Reading a helical, charge-studded surface: an antibody Fv against an Hpt domain

The target is an Hpt domain-containing protein from Candidatus Aminicenantes bacterium. Hpt domains typically relay phosphoryl groups in bacterial signalling. The binder is an antibody Fv, with a heavy chain (HC) and a light chain (LC), each numbered sequentially from its own first residue.

The site poses a mixed chemical problem. It lies mostly on helices, where greasy residues such as target Phe28, Leu32, Ile35, Leu73 and Leu76 sit among charged ones: Asp14, Glu20, Glu39, Glu61 and Glu86 on the acidic side, Arg21, Lys67, Arg80 and Arg90 on the basic side. Polar His64, Asn72 and Gln79 lie between them. A binder has to cover the grease, pair the charges and satisfy the polar groups all at once.

The starting design already attempts this. HC Arg30 pairs with target Asp14, HC Glu52 with target Lys67, and LC Asp94 with target Arg90, while HC Leu105 covers target Leu32, Ile35 and Leu73. No measured affinities lie behind what follows: the structures and the outcomes are both computed predictions.

Target sequence: MTQGKKSLEPEVIDLPSVLERIGGDETFLQELLKIYLEEFQSKVSELEKAVANQNFSAIQELGHSLKGSSANLSLLELQRVAYSIEMAGREANLGQSQENLKKIKEAFDRLRTYLADCNWWKSSE

Starting design: VH: EVQLVESGGGLVQPGGSLRLSCAASGFTFRNYSMNWVRQAPGKGLEWVANIEGGIDYTYYVDSVRGRFTISRDNAKNSLYLQMNSLRAEDTAVYYCAREELSLDLSGPNFFGYWGQGTLVTVSS VL: DIQMTQSPSTLSASVGDRVTITCRASQSISSYLAWYQQKPRKAPKLLIYKASTLQSGVPSRFSGSGSGTEFTLTISSLQPDDFATYYCQQYYNDVQTFGGGTKVEIK

In silico complex, binder last:
Amino acid sequence: MTQGKKSLEPEVIDLPSVLERIGGDETFLQELLKIYLEEFQSKVSELEKAVANQNFSAIQELGHSLKGSSANLSLLELQRVAYSIEMAGREANLGQSQENLKKIKEAFDRLRTYLADCNWWKSSE
Amino acid sequence: EVQLVESGGGLVQPGGSLRLSCAASGFTFRNYSMNWVRQAPGKGLEWVANIEGGIDYTYYVDSVRGRFTISRDNAKNSLYLQMNSLRAEDTAVYYCAREELSLDLSGPNFFGYWGQGTLVTVSS
Amino acid sequence: DIQMTQSPSTLSASVGDRVTITCRASQSISSYLAWYQQKPRKAPKLLIYKASTLQSGVPSRFSGSGSGTEFTLTISSLQPDDFATYYCQQYYNDVQTFGGGTKVEIK
């Protein structure tokens, strides 16, 4: 499972894909990522509340929303985990909801760690 | 120029199978979620299926779940709809549609580009 | 599923008329609504997305408004090219649905 030697897919962000979609504008990408980072915090807070209240309809809707915004920025790991949250909500599966809530926070931390090491991201700050 | 060209429509008996194709050009196909939308003769539009860009997650309208399979081949810039166990109510023009990116980073998007459609007739 | 109810189903109008088409959602869809125009034997064409944002190349006589459950498409001065069928579409969740359509006919 954990493989330090394998060539990774662009799991955190598929930069060629998202840059092509927005015309190569790295400044615009930074603006979109900033919006995503802020919205993620808000939506995860709502998701925590929905899981605590066993509100599976909200879990499904929040998972779907996070999946869509992650897909729009080619954030592949976040997209995958958000899909799992959506499905856990659709199936009314509390255990999977709790597990995937933990996983999406971990995926978000990997994104933040990746961006902290990006030259183009640090320069914009 | 974005182009979407459907093919594979035709006449088929109830219970039969048919495979629709959509050839895409003018954009980086793998980046976009793709959809099938159908329109029965003289009727309105009905969304049928979606396959996401990036990771190929799929979604279906309830009436086709278990019978239809949406798929894509990113190397060939092609979208497919495998239709099994066809019924008379599946008779429609089937459109291929590209889902657009929402710049406000909202979830599911709208359909900015459509193909010309391909007619599927299910009749004995 | 979120049901989308369009009214009227058919509308007769003259060139120059102001035309208003309404779309109602069975639950709130925020502003995740699009409007399409379709002419006979042609594919639908996107007019408006996010309830009120005009697609590039669409004439400014088209406008959209609303949020939540009530949405309106307005053509401020109907032109001959505007006789068509119009559909609303919600894209709030993973099951996307269209309204039943409004056919705009020449009076």
């Amino acid at each position: 499972m954990t493989q330090g030697k394998k060539s990774l897919e662009p799991e955190v962000i598929d930069l060629p894909s998202v840059l092509e979609r927005i015309g190569g504008d790295e400044t615009f990408l930074q603006e979109l990522l900033k919006i995503y980072l802020e919205e993620f915090q808000s939506k995860v807070s709502e998701l925590e509340k929905a899981v605590a209240n066993q509100n599976f309809s909200a879990i499904q809707e929040l998972g779907h929303s996070l999946k869509g915004s992650s897909a729009n920025l080619s954030l592949l790991e976040l997209q995958r985990v958000a899909y799992s949250i959506e499905m856990a909500g659709r199936e009314a599966n509390l255990g999977q909801s709790q597990e995937n809530l933990k996983k999406i926070k971990e995926a978000f931390d990997r994104l933040r760690t990746y961006l902290a090491d990006c030259n183009w991201w640090k320069s914009s700050e | 120029e974005v182009q979407l060209v459907e093919s594979g429509g035709g006449l088929v008996q109830p219970g039969g199978s048919l495979r629709l194709s959509c050839a895409a050009s003018g954009f980086t196909f793998r980046n976009y979620s793709m959809n099938w939308v159908r329109q029965a003769p003289g009727k309105g539009l009905e969304w049928v299926a979606n396959i996401e860009g990036g990771i190929d997650y799929t979604y279906y309208v309830d009436s086709v779940r278990g019978r239809f399979t949406i798929s894509r081949d990113n190397a060939k810039n092609s979208l497919y709809l495998q239709m099994n166990s066809l019924r008379a109510e599946d008779t429609a023009v089937y459109y291929c549609a590209r889902e657009e990116l929402s710049l406000d980073l909202s979830g599911p998007n709208f359909f900015g580009y459509w193909g010309q459609g391909t007619l599927v007739t299910v009749s004995s | 599923d979120i049901q989308m109810t369009q009214s009227p189903s058919t509308l007769s109008a003259s060139v120059g008329d102001r035309v208003t088409i309404t779309c109602r959602a069975s639950q709130s869809i925020s502003s995740y609504l699009a409007w399409y125009q379709q002419k006979p034997r042609k594919a639908p064409k996107l007019l408006i997305y996010k309830a009120s944002t005009l697609q590039s190349g669409v004439p400014s006589r088209f406008s959209g408004s609303g949020s939540g459950t009530e949405f309106t498409l307005t053509i401020s001065s109907l032109q001959p090219d505007d006789f068509a069928t119009y559909y609303c579409q919600q894209y709030y969740n993973d099951v996307q649905t269209f309204g039943g359509g409004t056919k705009v006919e020449i009076k």

Each trial applies its replacements to the baseline, the best design so far.

Problem 1. HC Gly54 sits in CDR-H2 and has no side chain. What happens when the replacement G54N gives it a polar amide?

Solution 1. G54N is predicted to boost binding, and it joins the baseline. Gly54 only grazes target Leu76 and Gln79. Asn54 hydrogen-bonds to the backbone of target Ala71 and packs against Leu76. Two contacts elsewhere disappear, including the HC Gly53 backbone bond to Gln79, so the likely gain is the new polar side chain.

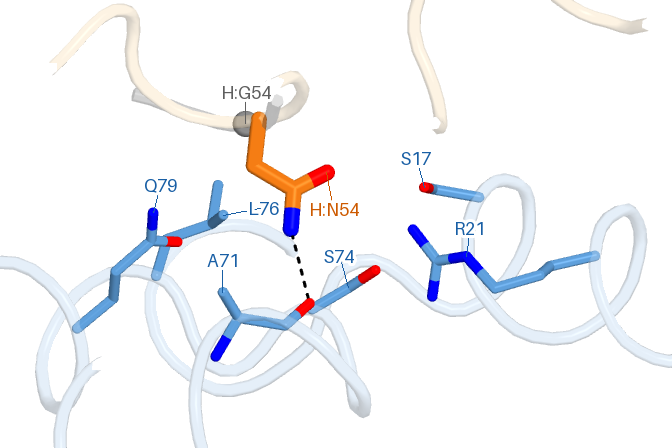
Close-up of HC G54N, old side chain gray and new one orange, with target Ser17, Arg21, Ala71, Ser74, Leu76 and Gln79 in blue. Here and below, any dashes link polar atoms that lie close in one sampled model; a bond that most other predictions lack is treated as absent in the text.

Problem 2. Two small polar changes arrive together: HC N31S in CDR-H1 and HC S106T in CDR-H3. What does N31S + S106T do?

Solution 2. Predicted affinity is higher, and both replacements are kept. Asn31 hydrogen-bonds to target Ser17; Ser31 gives that up, bonds to target Arg21 and keeps its backbone bond to the same residue. Residue 106 makes only marginal contact before and after. HC Gly53 regains its backbone bond to Gln79, while HC Pro108 loses its packing on His64. The trial cannot say which replacement matters.

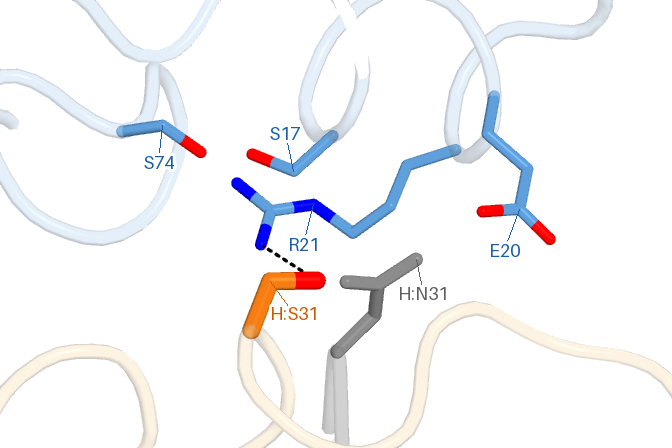
Close-up of HC N31S, with target Ser17, Glu20, Arg21 and Ser74.

Problem 3. LC Tyr92 lies in CDR-L3. Can the compact, rigid ring of proline, Y92P, take the place of the large aromatic one?

Solution 3. Y92P is predicted to leave binding about unchanged, so the baseline keeps Tyr92. The tyrosine has only slight contact with target Glu61 and His64. Pro92 packs on Glu61, and the backbone of LC Asp94 gains a bond to target Glu86. These additions bring no predicted advantage.

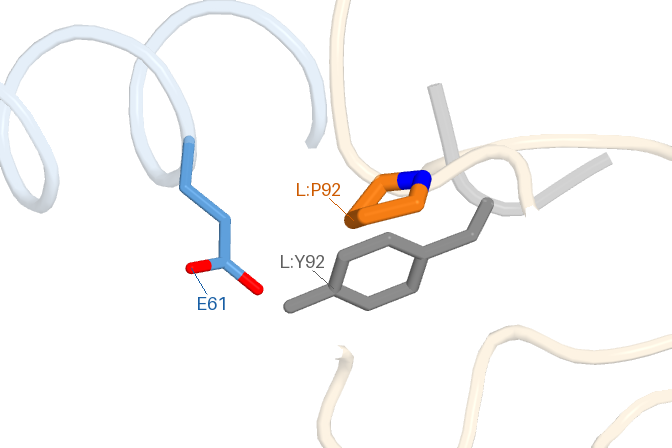
Close-up of LC Y92P, with target Glu61.

Problem 4. The next trial pairs two CDR-L3 replacements, LC Y92L + Q96Y. One removes an aromatic ring and the other adds one. What is the net effect?

Solution 4. The pair is expected to be a stronger binder and enters the baseline. Leu92 packs on target Glu61. Gln96 has no steady target contact, whereas Tyr96 packs on target His64. HC Pro108 now packs on His64 and Ser65, and HC Asn109 hydrogen-bonds to Asn72, though HC Leu103 loses Phe28. An aromatic residue facing His64 is a plausible help, but the two replacements are not tested apart.

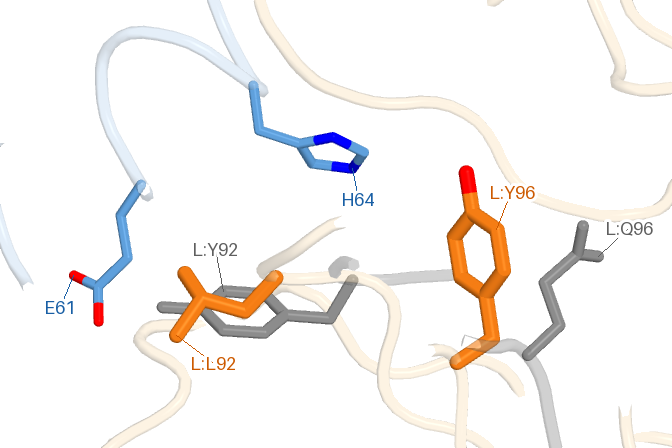
Close-up of LC Y92L and Q96Y, with target Glu61 and His64.

Problem 5. HC Leu101 is a greasy residue in CDR-H3. What if L101Y makes it aromatic and gives it a hydroxyl?

Solution 5. L101Y is predicted to improve binding and is carried forward. Both side chains pack on the same target residues, Arg21 and Asn72. Such polar partners probably suit tyrosine better than a purely aliphatic side chain. Nearby, the backbones of HC Leu105 and Gly107 gain bonds to target Asn72 and Ser65.

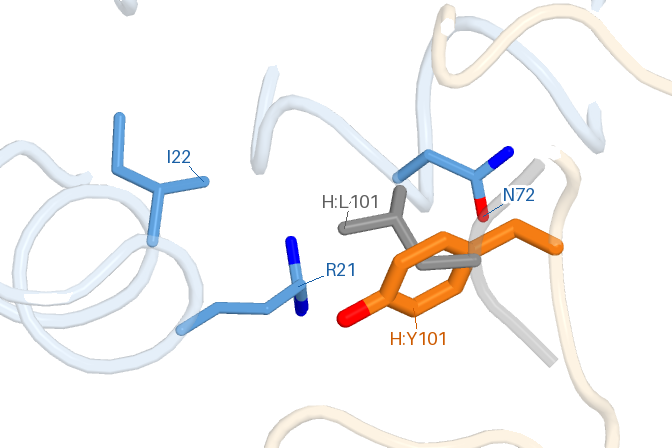
Close-up of HC L101Y, with target Arg21, Ile22 and Asn72.

Problem 6. HC Tyr32 belongs to CDR-H1. Does it matter if Y32H swaps its ring for a smaller, more polar one?

Solution 6. Hardly: Y32H is predicted to bind about as well as the baseline, which stays as it is. Tyrosine and histidine both sit at the margin of target Arg21, with little contact, so there is little for the change to disturb.

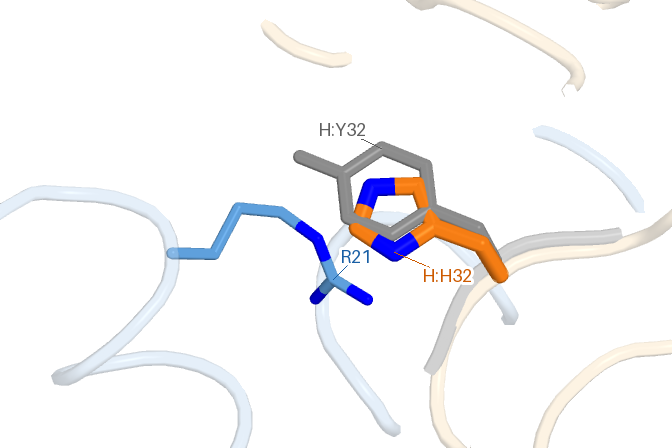
Close-up of HC Y32H, with target Arg21.

Problem 7. HC Asn109 sits near the end of CDR-H3. How does the design respond when N109L makes this position hydrophobic?

Solution 7. N109L is predicted to diminish binding and is dropped. Asn109 hydrogen-bonds to target Asn72; Leu109 cannot do so through its side chain and packs on target Gly68 instead. Other contacts appear, including HC Leu103 on Phe28, yet they do not make up the difference. Losing a polar partner is a likely part of the cost.

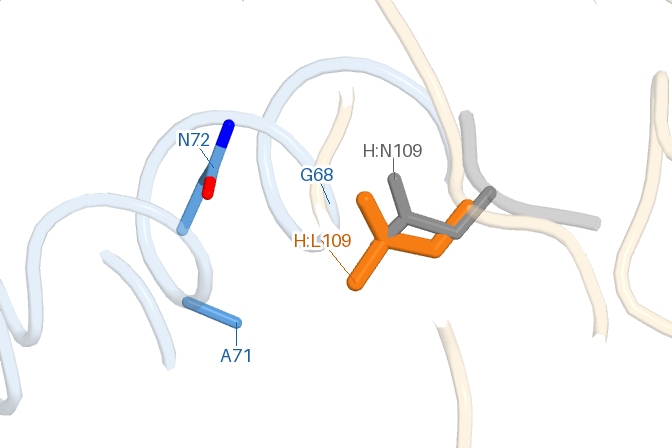
Close-up of HC N109L, with target Gly68, Ala71 and Asn72.

Problem 8. LC Tyr91 is in CDR-L3. What follows from Y91N, which trades a large aromatic residue for a small amide?

Solution 8. Y91N is predicted to destabilize the complex severely, and the baseline keeps tyrosine. Tyr91 bonds to target His64 through its backbone, and Asn91 only skims that residue. LC Asp94 picks up a bond to His64, without rescuing the design. The smaller side chain may support the loop less well.

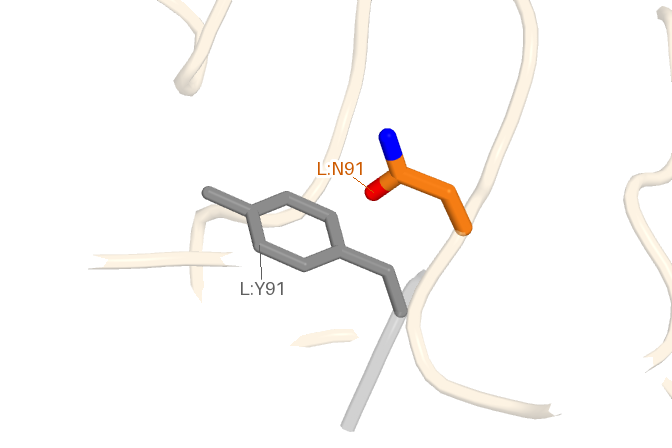
Close-up of LC Y91N, with no target residue near enough to be drawn.

Problem 9. HC Y32R + I55N changes CDR-H1 and CDR-H2 together, bringing in a positive charge and turning a greasy residue polar. What does the pair do?

Solution 9. The pair is expected to be a far weaker binder, and neither replacement is kept. In the baseline, Tyr32 lies near target Arg21 and Ile55 packs on target Gln79 and Arg80. The changed design has no reliably modelled arrangement, so its new contacts cannot be read. Placing arginine near Arg21 invites charge repulsion, but the trial does not separate that from the loss of Ile55.

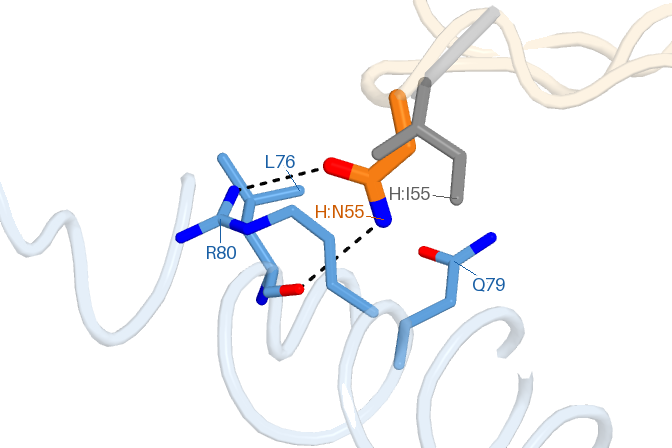
Close-up of HC I55N, with target Leu76, Gln79 and Arg80.

Problem 10. HC Thr106 is in CDR-H3. Can T106N put an amide where a small, branched side chain stands?

Solution 10. T106N is predicted to impair binding strongly, so threonine stays. Thr106 packs on target Glu39, while Asn106 makes only faint contact with Glu39, Lys43 and Ser65. The backbone bonds from HC Leu105 to Asn72 and from HC Gly107 to Ser65 also vanish. The bulkier, more polar amide probably suits this spot poorly.

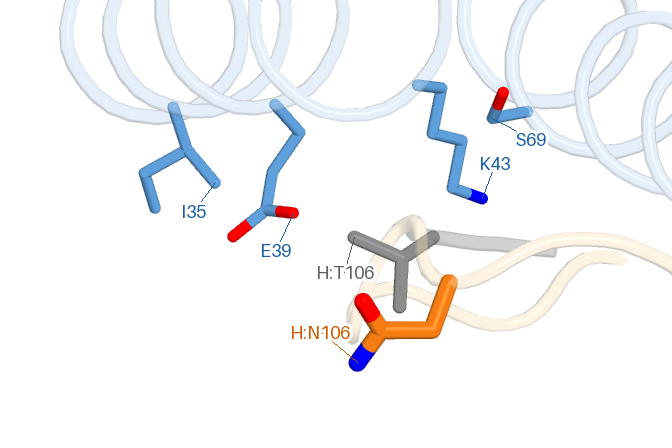
Close-up of HC T106N, with target Ile35, Glu39, Lys43 and Ser69.

Problem 11. HC Glu100 sits early in CDR-H3. What does E100D do, keeping the negative charge but shortening the side chain?

Solution 11. Predicted affinity is higher, and Asp100 joins the baseline. The contacts do not explain why: neither residue touches the target steadily, and two contacts elsewhere are lost, HC Thr28 packing on Glu20 and the Gly107 backbone bond to Ser65.

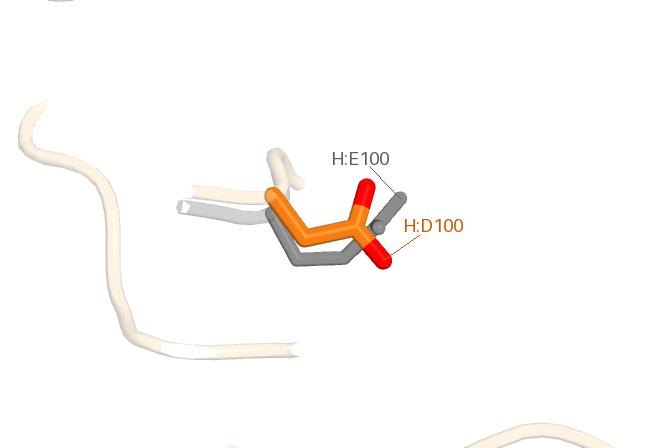
Close-up of HC E100D, with no target residue near enough to be drawn.

Problem 12. Back at HC Asn109, N109Q keeps the amide and lengthens the side chain. Is the same chemistry enough?

Solution 12. Predicted affinity is lower, and Asn109 remains. Gln109 still hydrogen-bonds to target Asn72, and HC Thr28 even regains its packing on Glu20. Keeping the bond is therefore not sufficient; the extra length is the likely drawback.

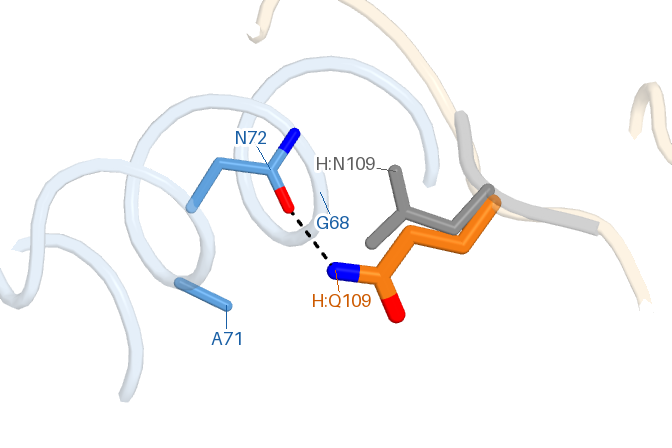
Close-up of HC N109Q, with target Gly68, Ala71 and Asn72.

Problem 13. HC T28I + P108I places isoleucine in both CDR-H1 and CDR-H3. How does the added greasiness fare?

Solution 13. The pair is predicted to weaken binding greatly, and the baseline is unchanged. Thr28 hydrogen-bonds to target Glu20; Ile28 can only pack there and on Ser17. Pro108 packs on His64 and Ser65, but Ile108 reaches only His64. HC Glu52 also loses its bond to Gln79. Replacing a polar partner of Glu20 is a plausible cost, though the two changes cannot be weighed separately.

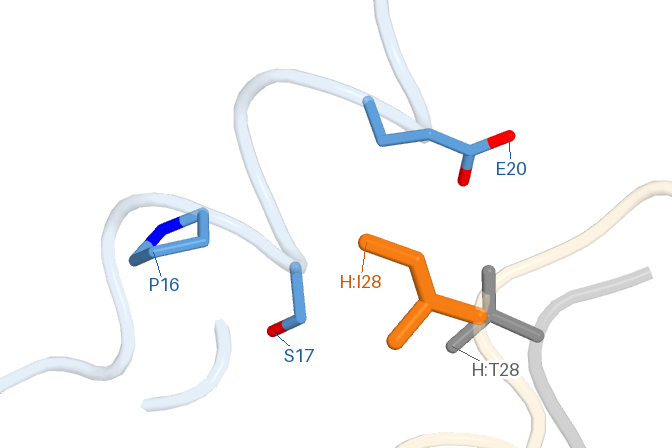
Close-up of HC T28I, with target Pro16, Ser17 and Glu20.

Problem 14. HC Leu105 is a hydrophobic residue in CDR-H3. Does L105M, a longer and more flexible one, do as well?

Solution 14. It does about as well in the prediction, no better, so leucine stays. Both residues pack on target Leu32, Asn72 and Leu73 and keep the backbone bond to Asn72. Met105 also reaches Arg21 and Ile22, with no predicted gain. Either hydrophobic side chain seems to serve.

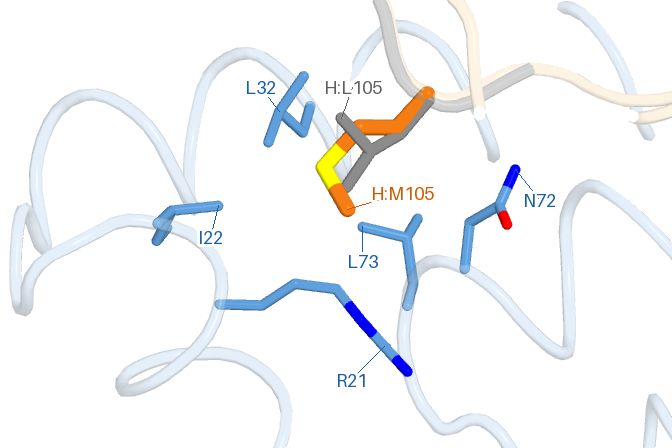
Close-up of HC L105M, with target Arg21, Ile22, Leu32, Asn72 and Leu73.

Problem 15. What if HC Asn109 becomes a large aromatic residue, through N109F?

Solution 15. N109F is predicted to destabilize the complex markedly and is set aside. Phe109 packs on target Gly68, Ala71 and Asn72, but the side-chain bond to Asn72 is gone, as are backbone bonds from HC Thr58, Tyr60 and Leu105. A bulky, nonpolar ring is probably a poor match here, despite its broader packing.

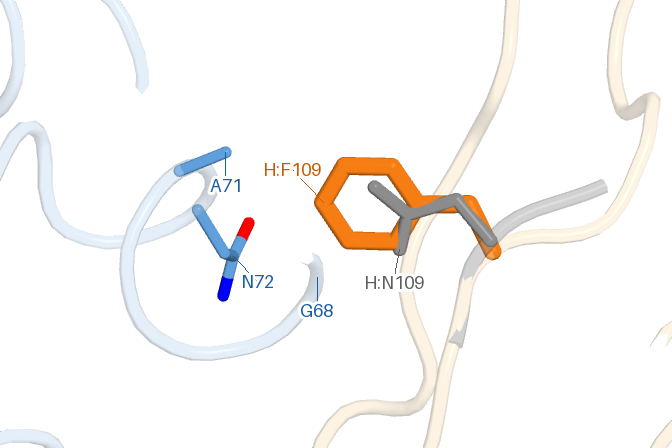
Close-up of HC N109F, with target Gly68, Ala71 and Asn72.

Problem 16. At LC Tyr91, Y91H keeps an aromatic ring but makes it smaller. Is aromaticity what this position needs?

Solution 16. Not by itself: Y91H is expected to be a much weaker binder, and tyrosine is retained. The backbone bond to target His64 is lost, as it is with asparagine, and so is the one from LC Asn93. Tyrosine's larger size may be what matters.

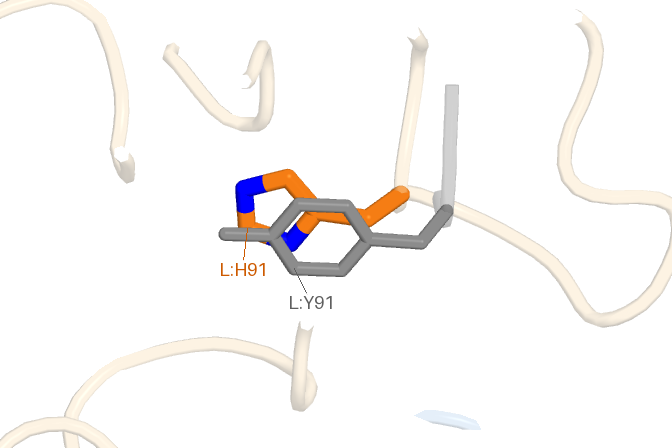
Close-up of LC Y91H, with no target residue near enough to be drawn.

Problem 17. HC N109T + LC D94Y shortens a polar side chain in CDR-H3 and replaces an acid with an aromatic residue in CDR-L3. What is the combined result?

Solution 17. Together they are predicted to diminish binding, and the baseline stands. Thr109 barely meets target Asn72 and lacks the hydrogen bond. Asp94 has a salt bridge with target Arg90 and a bond to Gln60, despite lying close to acidic Glu86. Tyr94 packs on His64 but gives up the salt bridge. Losing that charge pair is a likely cost, though the shares of the two replacements stay unknown.

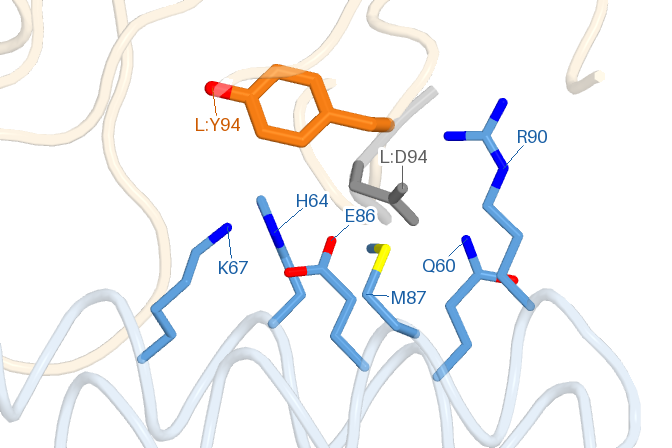
Close-up of LC D94Y, with target Gln60, His64, Lys67, Glu86, Met87 and Arg90.

The overall best is the baseline set by E100D. It carries HC N31S, G54N, E100D, L101Y and S106T with LC Y92L and Q96Y, and is predicted to bind far more strongly than the start.

Final design: VH: EVQLVESGGGLVQPGGSLRLSCAASGFTFRSYSMNWVRQAPGKGLEWVANIEGNIDYTYYVDSVRGRFTISRDNAKNSLYLQMNSLRAEDTAVYYCAREDYSLDLTGPNFFGYWGQGTLVTVSS VL: DIQMTQSPSTLSASVGDRVTITCRASQSISSYLAWYQQKPRKAPKLLIYKASTLQSGVPSRFSGSGSGTEFTLTISSLQPDDFATYYCQQYLNDVYTFGGGTKVEIK

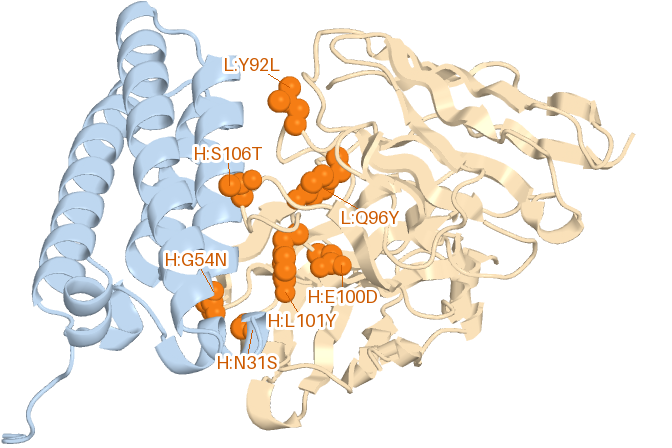
The whole final complex, target pale blue and binder pale orange, with side chains that differ from the start shown as orange spheres.

What does this target want from a binder? The predictions favor polar precision around target Asn72: asparagine at HC 109 outranks leucine, glutamine and phenylalanine, so neither grease nor extra length is advisable there. Tyrosine at HC 101, beside Arg21 and Asn72, is favored over leucine. At HC 105 a hydrophobic residue covers Leu32 and Leu73, and leucine and methionine do equally well.

In CDR-H2, asparagine at HC 54 is favored over glycine, and HC Glu52 pairs with Lys67. At HC 106, threonine is favored over asparagine. On the light chain, Tyr91 is worth keeping, since both smaller replacements cost a great deal. Leu92 and Tyr96 are favored only as a pair, and keeping Asp94 opposite Arg90 is sensible but not proven in isolation. The same doubt covers Thr28, Ile55 and Pro108, and the caution against arginine at HC 32, where tyrosine and histidine rank alike. The benefit of Asp100 is a reminder that a residue can matter in the prediction without touching the target.